# Shaping an antibody Fv against a bacterial DUF3791 protein

A lone cysteine sits in the binding site of our target, a bacterial DUF3791 domain-containing protein. Around it lie a loop carrying serine and aspartate, an acidic helix and the start of the chain. The binder is an antibody Fv, and numbering runs sequentially along each chain shown. All structures and binding effects here come from computation, not measurement.

Target: MNANPILLQKKYARVIEAFAQKAGLTLDNALDYFYHSEVYRLVREGVSDMHCMSDAYLADELMEEYQNG

Starting design: VH: QVQLQQSGPELVRPGASVKISCKASGYDLTDDAVNWVKQRPGQGLEWIGWINEGLGLIKYNEKFKGKATLTVDKSSSTAFMQLSSLTSEDSAVYFCATYKTASLAYWGQGTTVTVSS VL: DIVMTQAAFSNPVTLGTSASISCRSSKSFSSSLSDRFFYWYLQRPGQSPQLLIYRASERASGVPDRFSGSGSGTDFALRISRVEAEDVGVYYCGQGLISPYTFGTGTKLELK

Co-folded model of the target and the binder:
């Protein structure tokens, strides 16, 4: 992954915050869920260039995983 | 409402370069990658590459490396594609497209490039 | 590269009847997450491509429920029930799973 690490950290923080609001979770619980999720694994591994998708898209994918998992 | 407005048709000579613009309104170009797609007459769709200005990333279809150069000007909300060393094979309609829900839901109207000798 | 193969023409259809358009991928979409990067587009004459289906089976916003997508692995289909005049055009499948992203060869839907 060639992205600036600081920009990626800021992106993940925004995604986690959006997910927390959607799911009604604390930020700590949303953070823990995100970093153990399939969504994060796919983003980390660069599958389908998911790391370049919008914050809103990633938060929605994470919410869908949360509701079905 | 999201709109992608592309620059007008281009008639150019072999060996020249052309720069096509794609202006976004109702959409933040730094949120997602902007994709570019080529369509030759009577042929299908061919992915050129994408640029994500917000992350500082560009990815090209290997076939178009050295042919296409992708940039974004954040201040004008405009994505650009420059095509270099034009030949008749570059005569096509070129689209910009970007994402809703990880799918290319928003498309520009297309820009026709005609390379004539 | 993943090659997406479609027949160049559908059988001509009568208004109000159903049509089916097939797409075969040269590589299997063998996990449920892989299906997420399979798409269908319609390009009407003189227009840009319009997204119809994403995630192999999900209708895009504003797309009528007479369009449905199905399939997995290497074989995917788009079904159009009660074909209307506005459905005329070229239908492309597309994949965003493996770079370079590729589109199908296109299937032209024609009315009798």
């Amino acid at each position: 992954m060639n992205a600036n690490p600081i920009l990626l950290q800021k992106k993940y923080a925004r995604v986690i915050e959006a997910f927390a609001q959607k799911a009604g979770l604390t930020l700590d619980n949303a953070l823990d869920y995100f970093y153990h999720s399939e969504v994060y694994r796919l983003v980390r591994e660069g599958v389908s260039d998911m790391h370049c998708m919008s914050d809103a898209y990633l938060a929605d994918e994470l919410m869908e995983e949360y509701q079905n998992g | 409402q999201v709109q992608l407005q592309q620059s007008g048709p281009e008639l150019v000579r072999p060996g020249a370069s052309v720069k096509i613009s794609c202006k976004a309104s109702g959409y933040d170009l730094t949120d997602d990658a902007v994709n570019w797609v080529k369509q030759r007459p009577g042929q299908g769709l061919e992915w050129i590459g994408w640029i994500n200005e917000g992350l500082g990333l560009i990815k090209y279809n290997e076939k178009f490396k050295g042919k296409a150069t992708l940039t974004v000007d954040k201040s004008s909300s405009t994505a650009f594609m420059q095509l270099s060393s034009l030949t008749s094979e570059d005569s096509a309609v070129y689209f910009c497209a970007t994402y809703k829900t990880a799918s290319l839901a928003y498309w520009g109207q297309g820009t026709t490039v005609t390379v004539s000798s | 590269d993943i090659v997406m193969t479609q027949a160049a023409f559908s059988n001509p259809v009568t208004l109000g009847t159903s049509a089916s358009i097939s797409c075969r991928s040269s590589k299997s979409f063998s996990s449920s997450l892989s299906d997420r990067f399979f798409y269908w587009y319609l390009q009407r004459p003189g227009q840009s491509p319009q997204l119809l289906i994403y995630r192999a089976s999900e209708r895009a916003s504003g797309v009528p429920d007479r369009f449905s997508g199905s399939g997995s692995g290497t074989d995917f289909a788009l079904r159009i029930s009660r074909v209307e005049a506005e459905d005329v055009g070229v239908y492309y499948c597309g994949q965003g799973l493996i770079s370079p992203y590729t589109f199908g060869t296109g299937t032209k839907l024609e009315l009798k």

Each variant is built on the parent, the best design so far, and compared with it.

## Heavy-chain position 55 and the first helix

What happens if we combine heavy-chain L55I in CDR-H2 with heavy-chain Y99N in CDR-H3? The variant ranks worse. In the parent, the leucine rests against target L7, L8 and K11, and the tyrosine against target M53. Neither replacement can be placed reliably. Poorer hydrophobic packing is plausible, but we cannot single out either mutation.

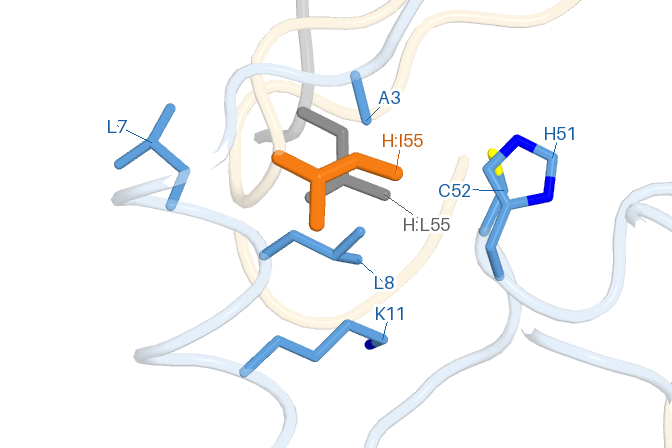
Heavy-chain L55I near target L7, L8 and K11, with the old side chain gray, the new one orange and target residues blue. Only one of the repeated predictions is pictured each time, with dashes for its possible hydrogen bonds; the description keeps to bonds found in a majority of the models.

How about heavy-chain L55K with light-chain F37S in CDR-L1? This pair is predicted to impair binding, and its pose is uncertain. Lysine brings a positive charge toward target K11, while serine removes the ring that lies against target S48 and M50. Either could be costly.

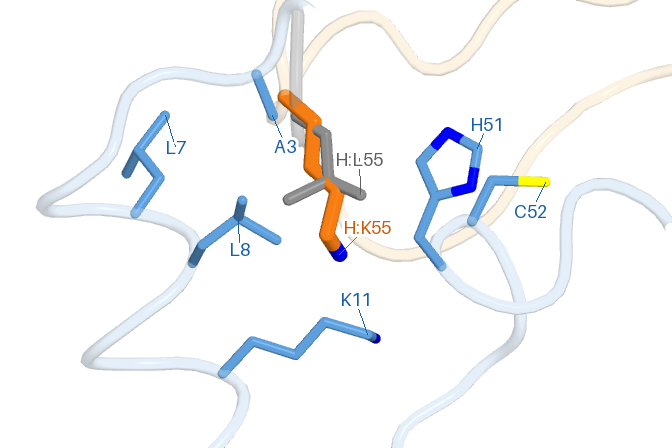
Heavy-chain L55K, overlaid on the parent's pose, near target L7, L8 and K11.

And heavy-chain L55F on its own? It is predicted to be deleterious. Phenylalanine is hydrophobic too, yet it finds no dependable position. With this mutation isolated, we can infer that the surface around target L7 and L8 suits leucine's size and shape better than a broad, rigid ring.

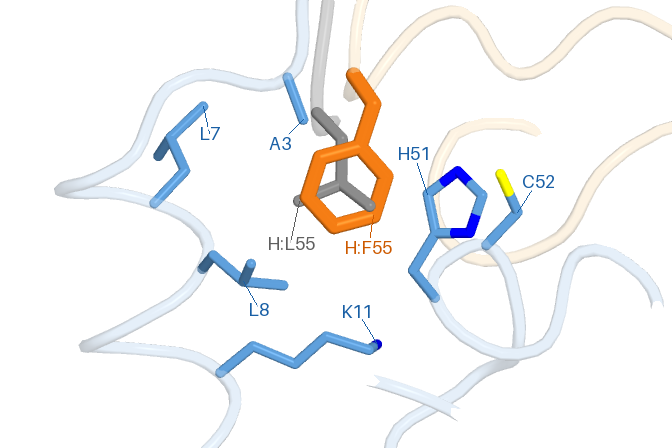
Heavy-chain L55F beside target L7, L8 and K11.

## Around target L42 and the central loop

What does light-chain L33I do in CDR-L1? It is predicted to be neutral, and the parent stays. Both isomers touch target L42, so this hydrophobic contact seems indifferent to where the side chain branches.

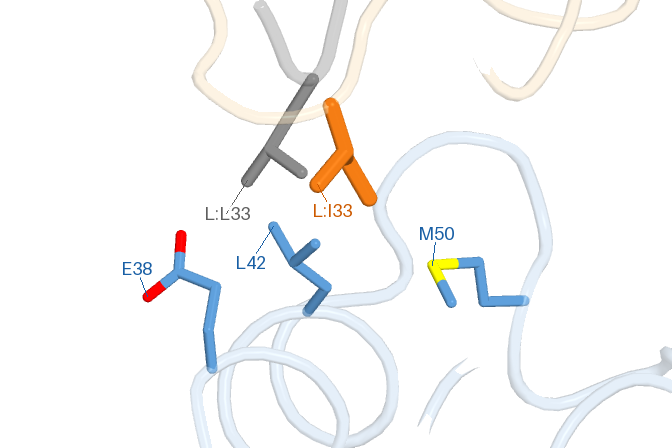
Light-chain L33I with target E38, L42 and M50.

What if heavy-chain N52R in CDR-H2 accompanies light-chain F37W? The modelled interface deteriorates. The parent's asparagine hydrogen-bonds to the backbone of target C52, and its phenylalanine covers target S48 and M50. Both replacements are larger and may crowd this stretch, though the variant's geometry is too uncertain to tell.

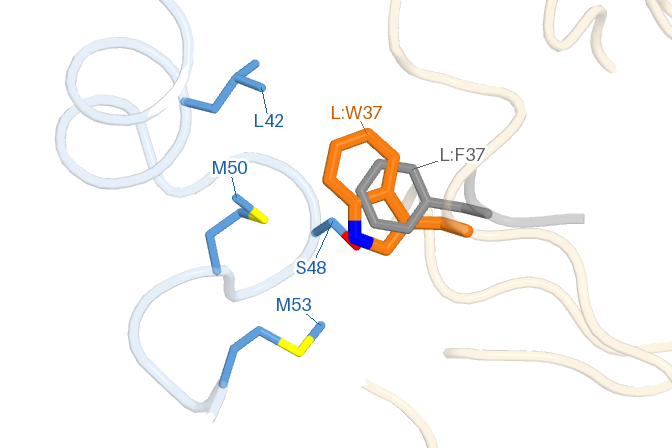
Light-chain F37W among target L42, S48, M50 and M53.

How does heavy-chain A102G in CDR-H3 fare with light-chain G96N in CDR-L3? It ranks better, and both mutations pass into the new parent. Glycine largely gives up alanine's contact with target M53 and Y57, while light-chain position 96 keeps its backbone hydrogen bond to target S48.

Elsewhere, light-chain L97 loses its bond to that serine. Heavy-chain D31 now touches target S54 and bonds to the backbone of target D55, despite their like charges. The Fv may have settled differently, but these mixed changes do not clearly explain the gain.

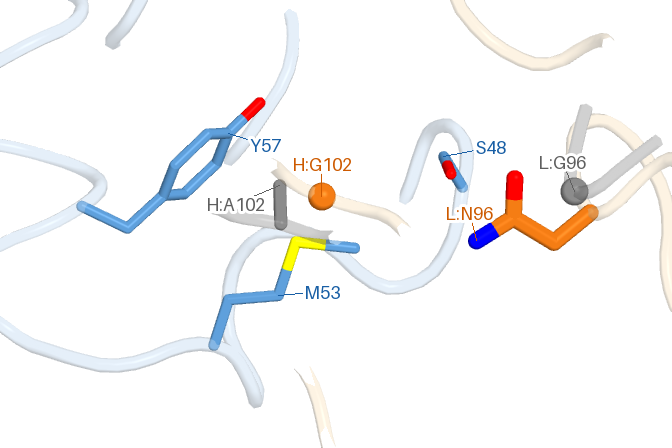
Heavy-chain A102G and light-chain G96N with target S48, M53 and Y57.

## CDR-H2 and the flanking helices

What follows from heavy-chain G54L and K59M in CDR-H2, together with light-chain L33F? The variant ranks far worse and has no reliable pose. Methionine cannot replace lysine's salt bridge to target D49. The other mutations add bulk where the parent grazes target L7 and rests on target L42, so lost charge pairing and crowding are both candidates.

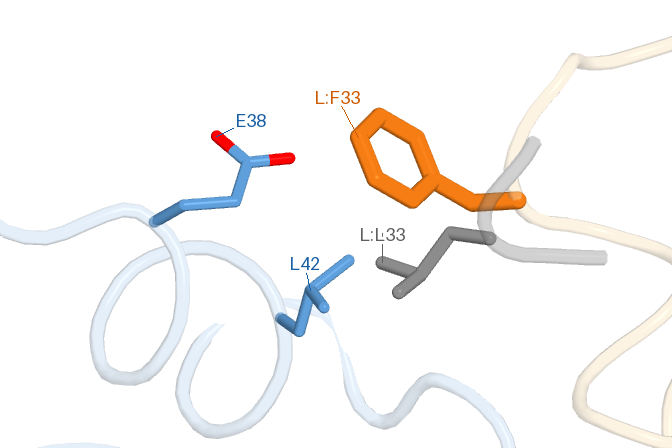
Light-chain L33F, overlaid on the parent's pose, beside target E38 and L42.

What would you expect from heavy-chain L55A and L57E, both in CDR-H2? Together they are predicted to be damaging. At position 57, leucine's packing against target N2 and A3 gives way to a glutamate that hydrogen-bonds to target H51 and the A3 backbone. Alanine, however, only brushes target L7 and C52, where leucine also reaches L8, K11 and H51. Heavy-chain D31 loses its contacts too. The losses probably outweigh the new bonds.

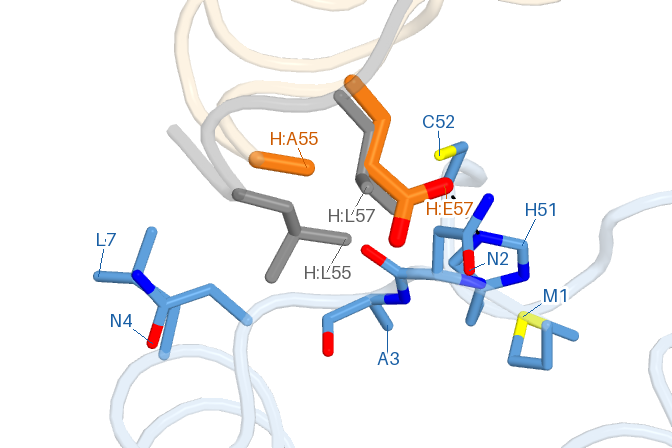
Heavy-chain L55A and L57E near target N2, A3, L7, H51 and C52.

## The stretch from target M53 to E64

How does light-chain R55Y in CDR-L2 compare? It is predicted to impair binding severely. Arginine forms salt bridges with target E61 and E64, neighbors on one face of a helix. The uncharged tyrosine cannot be confidently positioned, which suggests that this acidic patch needs a positive partner.

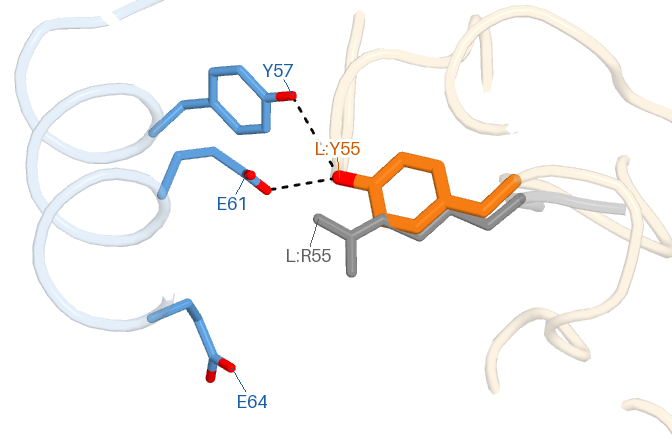
Light-chain R55Y with target Y57, E61 and E64.

What about heavy-chain D32Q in CDR-H1? The modelled interface improves greatly, and this variant becomes the parent. Both residues lie against target M53 and S54 and hydrogen-bond to the S54 backbone. The only other change is that heavy-chain K59 loses its packing against target D49, so the contacts do not explain the gain. One possibility is that removing a negative charge eases repulsion from an acidic target.

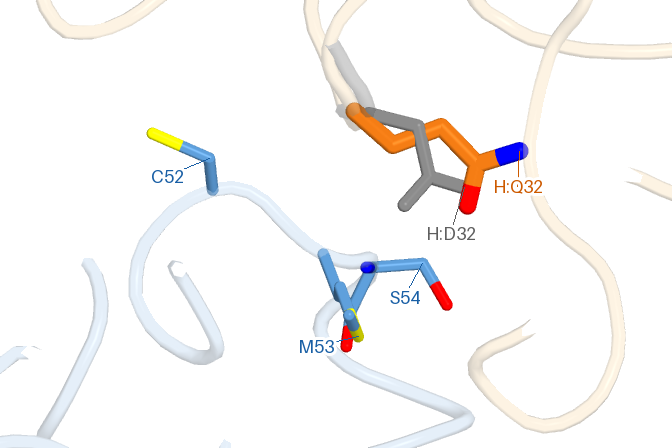
Heavy-chain D32Q beside target C52, M53 and S54.

Where do heavy-chain T101M and G102L in CDR-H3 take us? They are predicted to be strongly deleterious. The parent's threonine just skims target Y57, and its glycine skims target M53 and Y57. Neither larger residue settles into a trustworthy pose, so light contact may not mean there is room to fill.

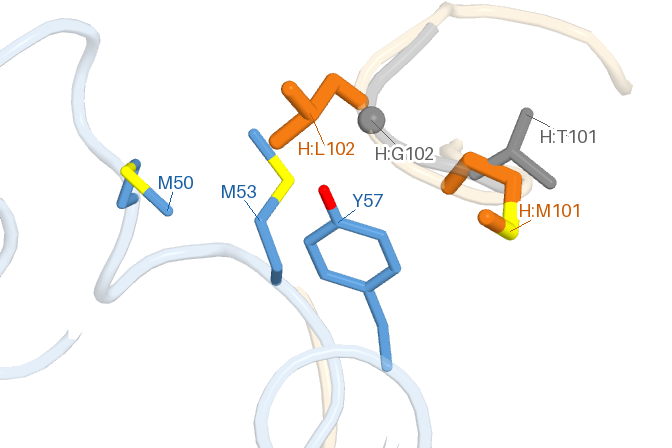
Heavy-chain T101M and G102L near target M50, M53 and Y57.

What if heavy-chain Q32L comes with light-chain R36H in CDR-L1? The result ranks far worse, with its geometry unresolved. Leucine's side chain cannot hydrogen-bond to the backbone of target S54. Histidine, shorter and mostly neutral, is a poor substitute for arginine in a salt bridge to target E61. Either loss could account for the drop.

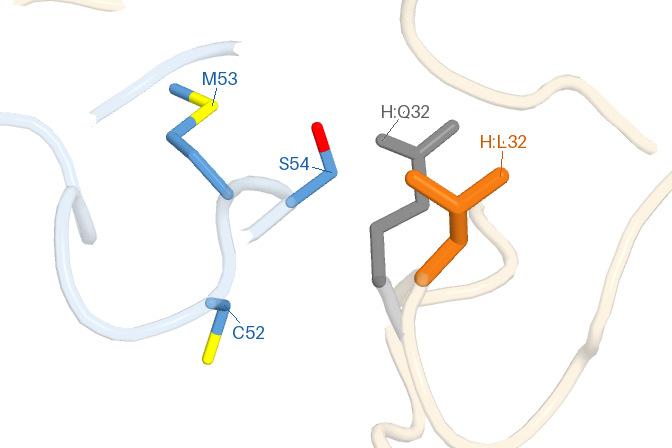
Heavy-chain Q32L beside target C52, M53 and S54.

## The central loop and the target's N-terminus

How do heavy-chain N52Y, light-chain F37H and light-chain I98V in CDR-L3 do together? They are predicted to improve binding, and all three are carried forward. Tyrosine trades asparagine's bond to the target C52 backbone for one to target K11, and lies against target H51 and C52. Histidine keeps contact with target S48 but leaves M50, while light-chain position 98 makes no lasting contact either way.

Nearby, heavy-chain A33 gains contact with target C52, heavy-chain L55 exchanges target C52 for A3, and heavy-chain L57 reaches target M1. The tyrosine's reach is an appealing explanation, but this variant does not isolate it.

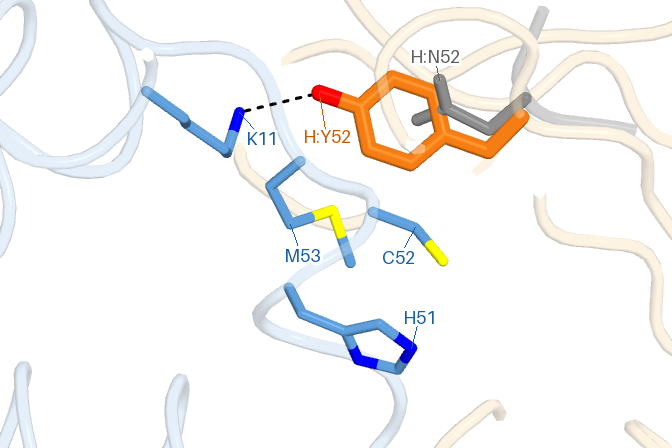
Heavy-chain N52Y with target K11, H51, C52 and M53.

What comes of heavy-chain K59R with light-chain L97G in CDR-L3? The ranking is about the same, so the parent is retained. Arginine preserves the salt bridge to target D49. Light-chain position 97 bonds to target S48 through its backbone, which glycine can also supply. Light-chain R36 loses a salt bridge to target E64, without an evident net cost.

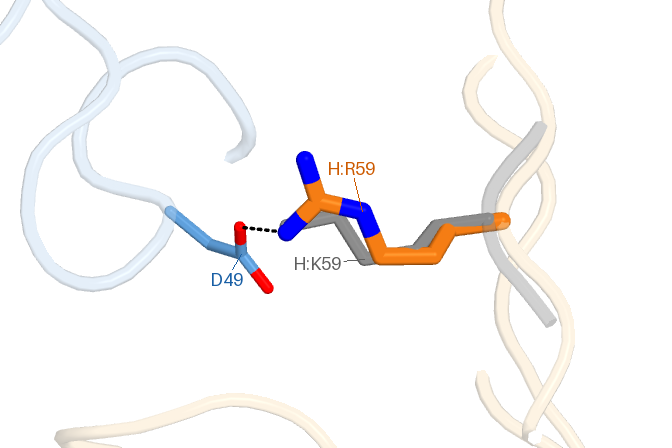
Heavy-chain K59R beside target D49.

And heavy-chain Y52H with heavy-chain L55M? The modelled interface deteriorates sharply. Histidine still touches target C52 but loses H51 and the hydrogen bond to K11. Methionine holds target L7, L8 and K11 but lets go of A3 and H51. Other heavy-chain contacts with target C52 and M1 disappear, and new light-chain contacts with target E38 and S48 apparently fail to compensate.

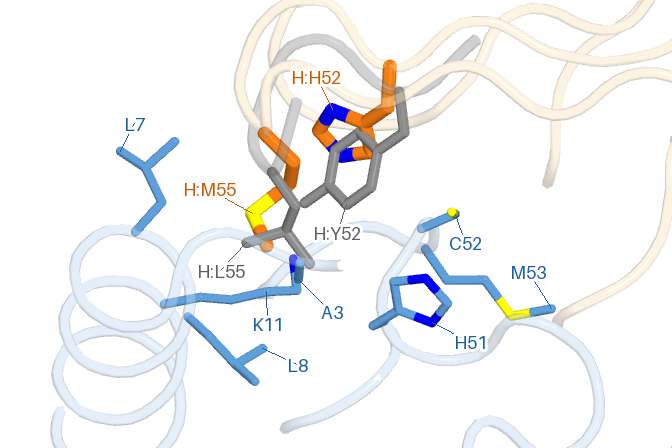
Heavy-chain Y52H and L55M among target A3, L7, L8, K11, H51 and C52.

What happens with heavy-chain G56D and L57D, side by side in CDR-H2? The pair is predicted to be beneficial and joins the parent. Heavy-chain D56 lightly brushes target N2, N4 and L7, where glycine has no steady partner. Heavy-chain D57 replaces leucine's packing against target M1 and A3 with a polar fit, hydrogen-bonding to target H51 and the backbone of N2 and A3.

Heavy-chain L55 also gains a backbone bond to target N4. Exposed backbone amides are natural partners for a carboxylate, which may explain the result, although the two mutations are not tested separately.

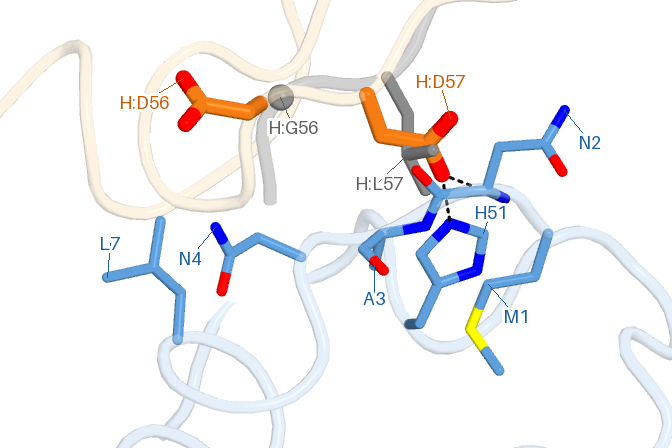
Heavy-chain G56D and L57D near target M1, N2, A3, N4, L7 and H51.

## The light-chain rim

What does light-chain L97Y change? It is predicted to be tolerated, with no clear gain, and is not kept. The ring adds contact with target V47, while the backbone bonds to target S48 persist. As with glycine here, the main chain seems to do the work.

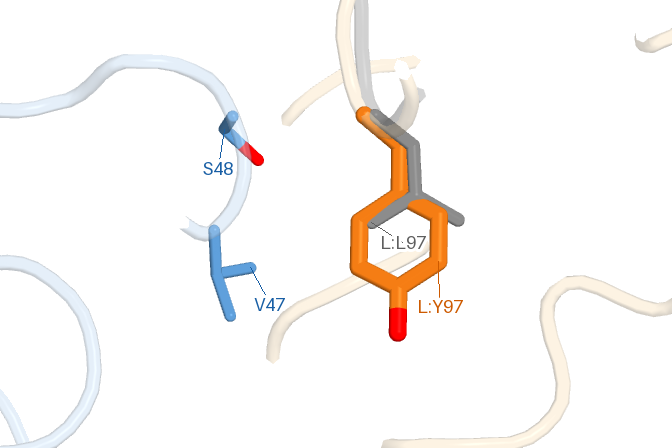
Light-chain L97Y beside target V47 and S48.

How about the charge reversal light-chain D35K in CDR-L1? It ranks about level, and the parent stands. Neither side chain engages the target consistently, though a backbone bond between light-chain L97 and target S48 is lost. A positive charge apparently offers little without a partner in reach.

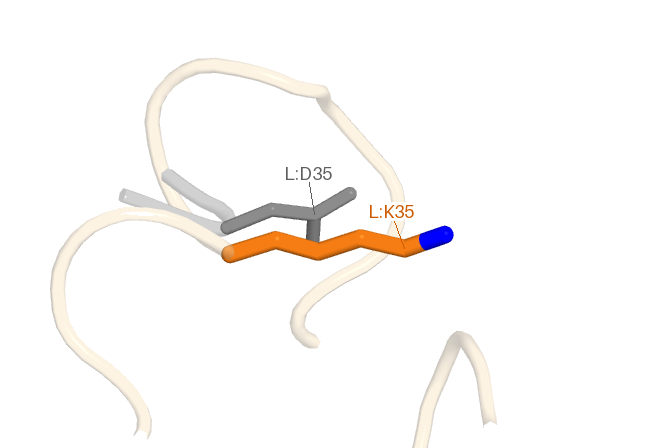
Light-chain D35K, with no target residue close enough to be drawn.

## The whole interface

The best design carries heavy-chain D32Q, N52Y, G56D, L57D and A102G, with light-chain F37H, G96N and I98V. It ranks far better than the start, and its interface is predicted with confidence.

Final design: VH: QVQLQQSGPELVRPGASVKISCKASGYDLTDQAVNWVKQRPGQGLEWIGWIYEGLDDIKYNEKFKGKATLTVDKSSSTAFMQLSSLTSEDSAVYFCATYKTGSLAYWGQGTTVTVSS VL: DIVMTQAAFSNPVTLGTSASISCRSSKSFSSSLSDRHFYWYLQRPGQSPQLLIYRASERASGVPDRFSGSGSGTDFALRISRVEAEDVGVYYCGQNLVSPYTFGTGTKLELK

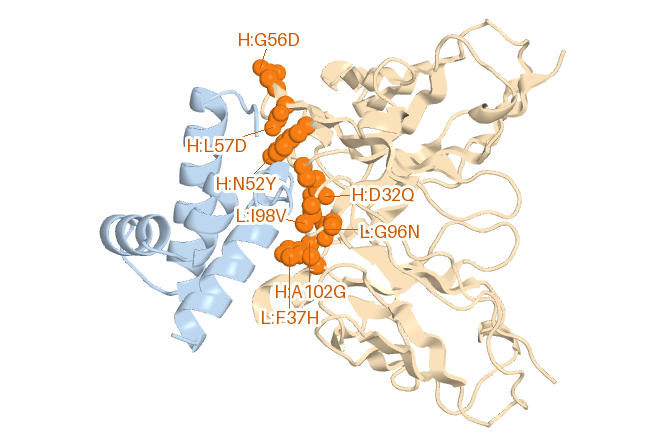
The final complex, with the target pale blue, the binder pale orange and side chains that differ from the start as orange spheres.

So what does this target want? Around its cysteine and first helix, the predictions favor closely fitted packing: heavy-chain W50 and Y52 against target H51 and C52, heavy-chain Y99 against target C52 and M53, and leucine at heavy-chain 55 against target L7, L8 and K11. They favor neutral glutamine over aspartate at heavy-chain 32, the clearest gain from a single mutation. A carboxylate at heavy-chain 57 appears to suit the target's N-terminus, in a design that keeps heavy-chain L55.

The predictions also favor positive charges that meet an acid directly: lysine or arginine at heavy-chain 59 for target D49, and light-chain R36 and R55 for target E61 and E64. Light-chain 33 accepts leucine or isoleucine, and light-chain 97, which holds target S48 through its backbone, accepts very different side chains.

They argue against removing those paired charges or replacing heavy-chain L55. They also discourage bulk at heavy-chain 54, 101 and 102, though that warning rests on combined mutations alone.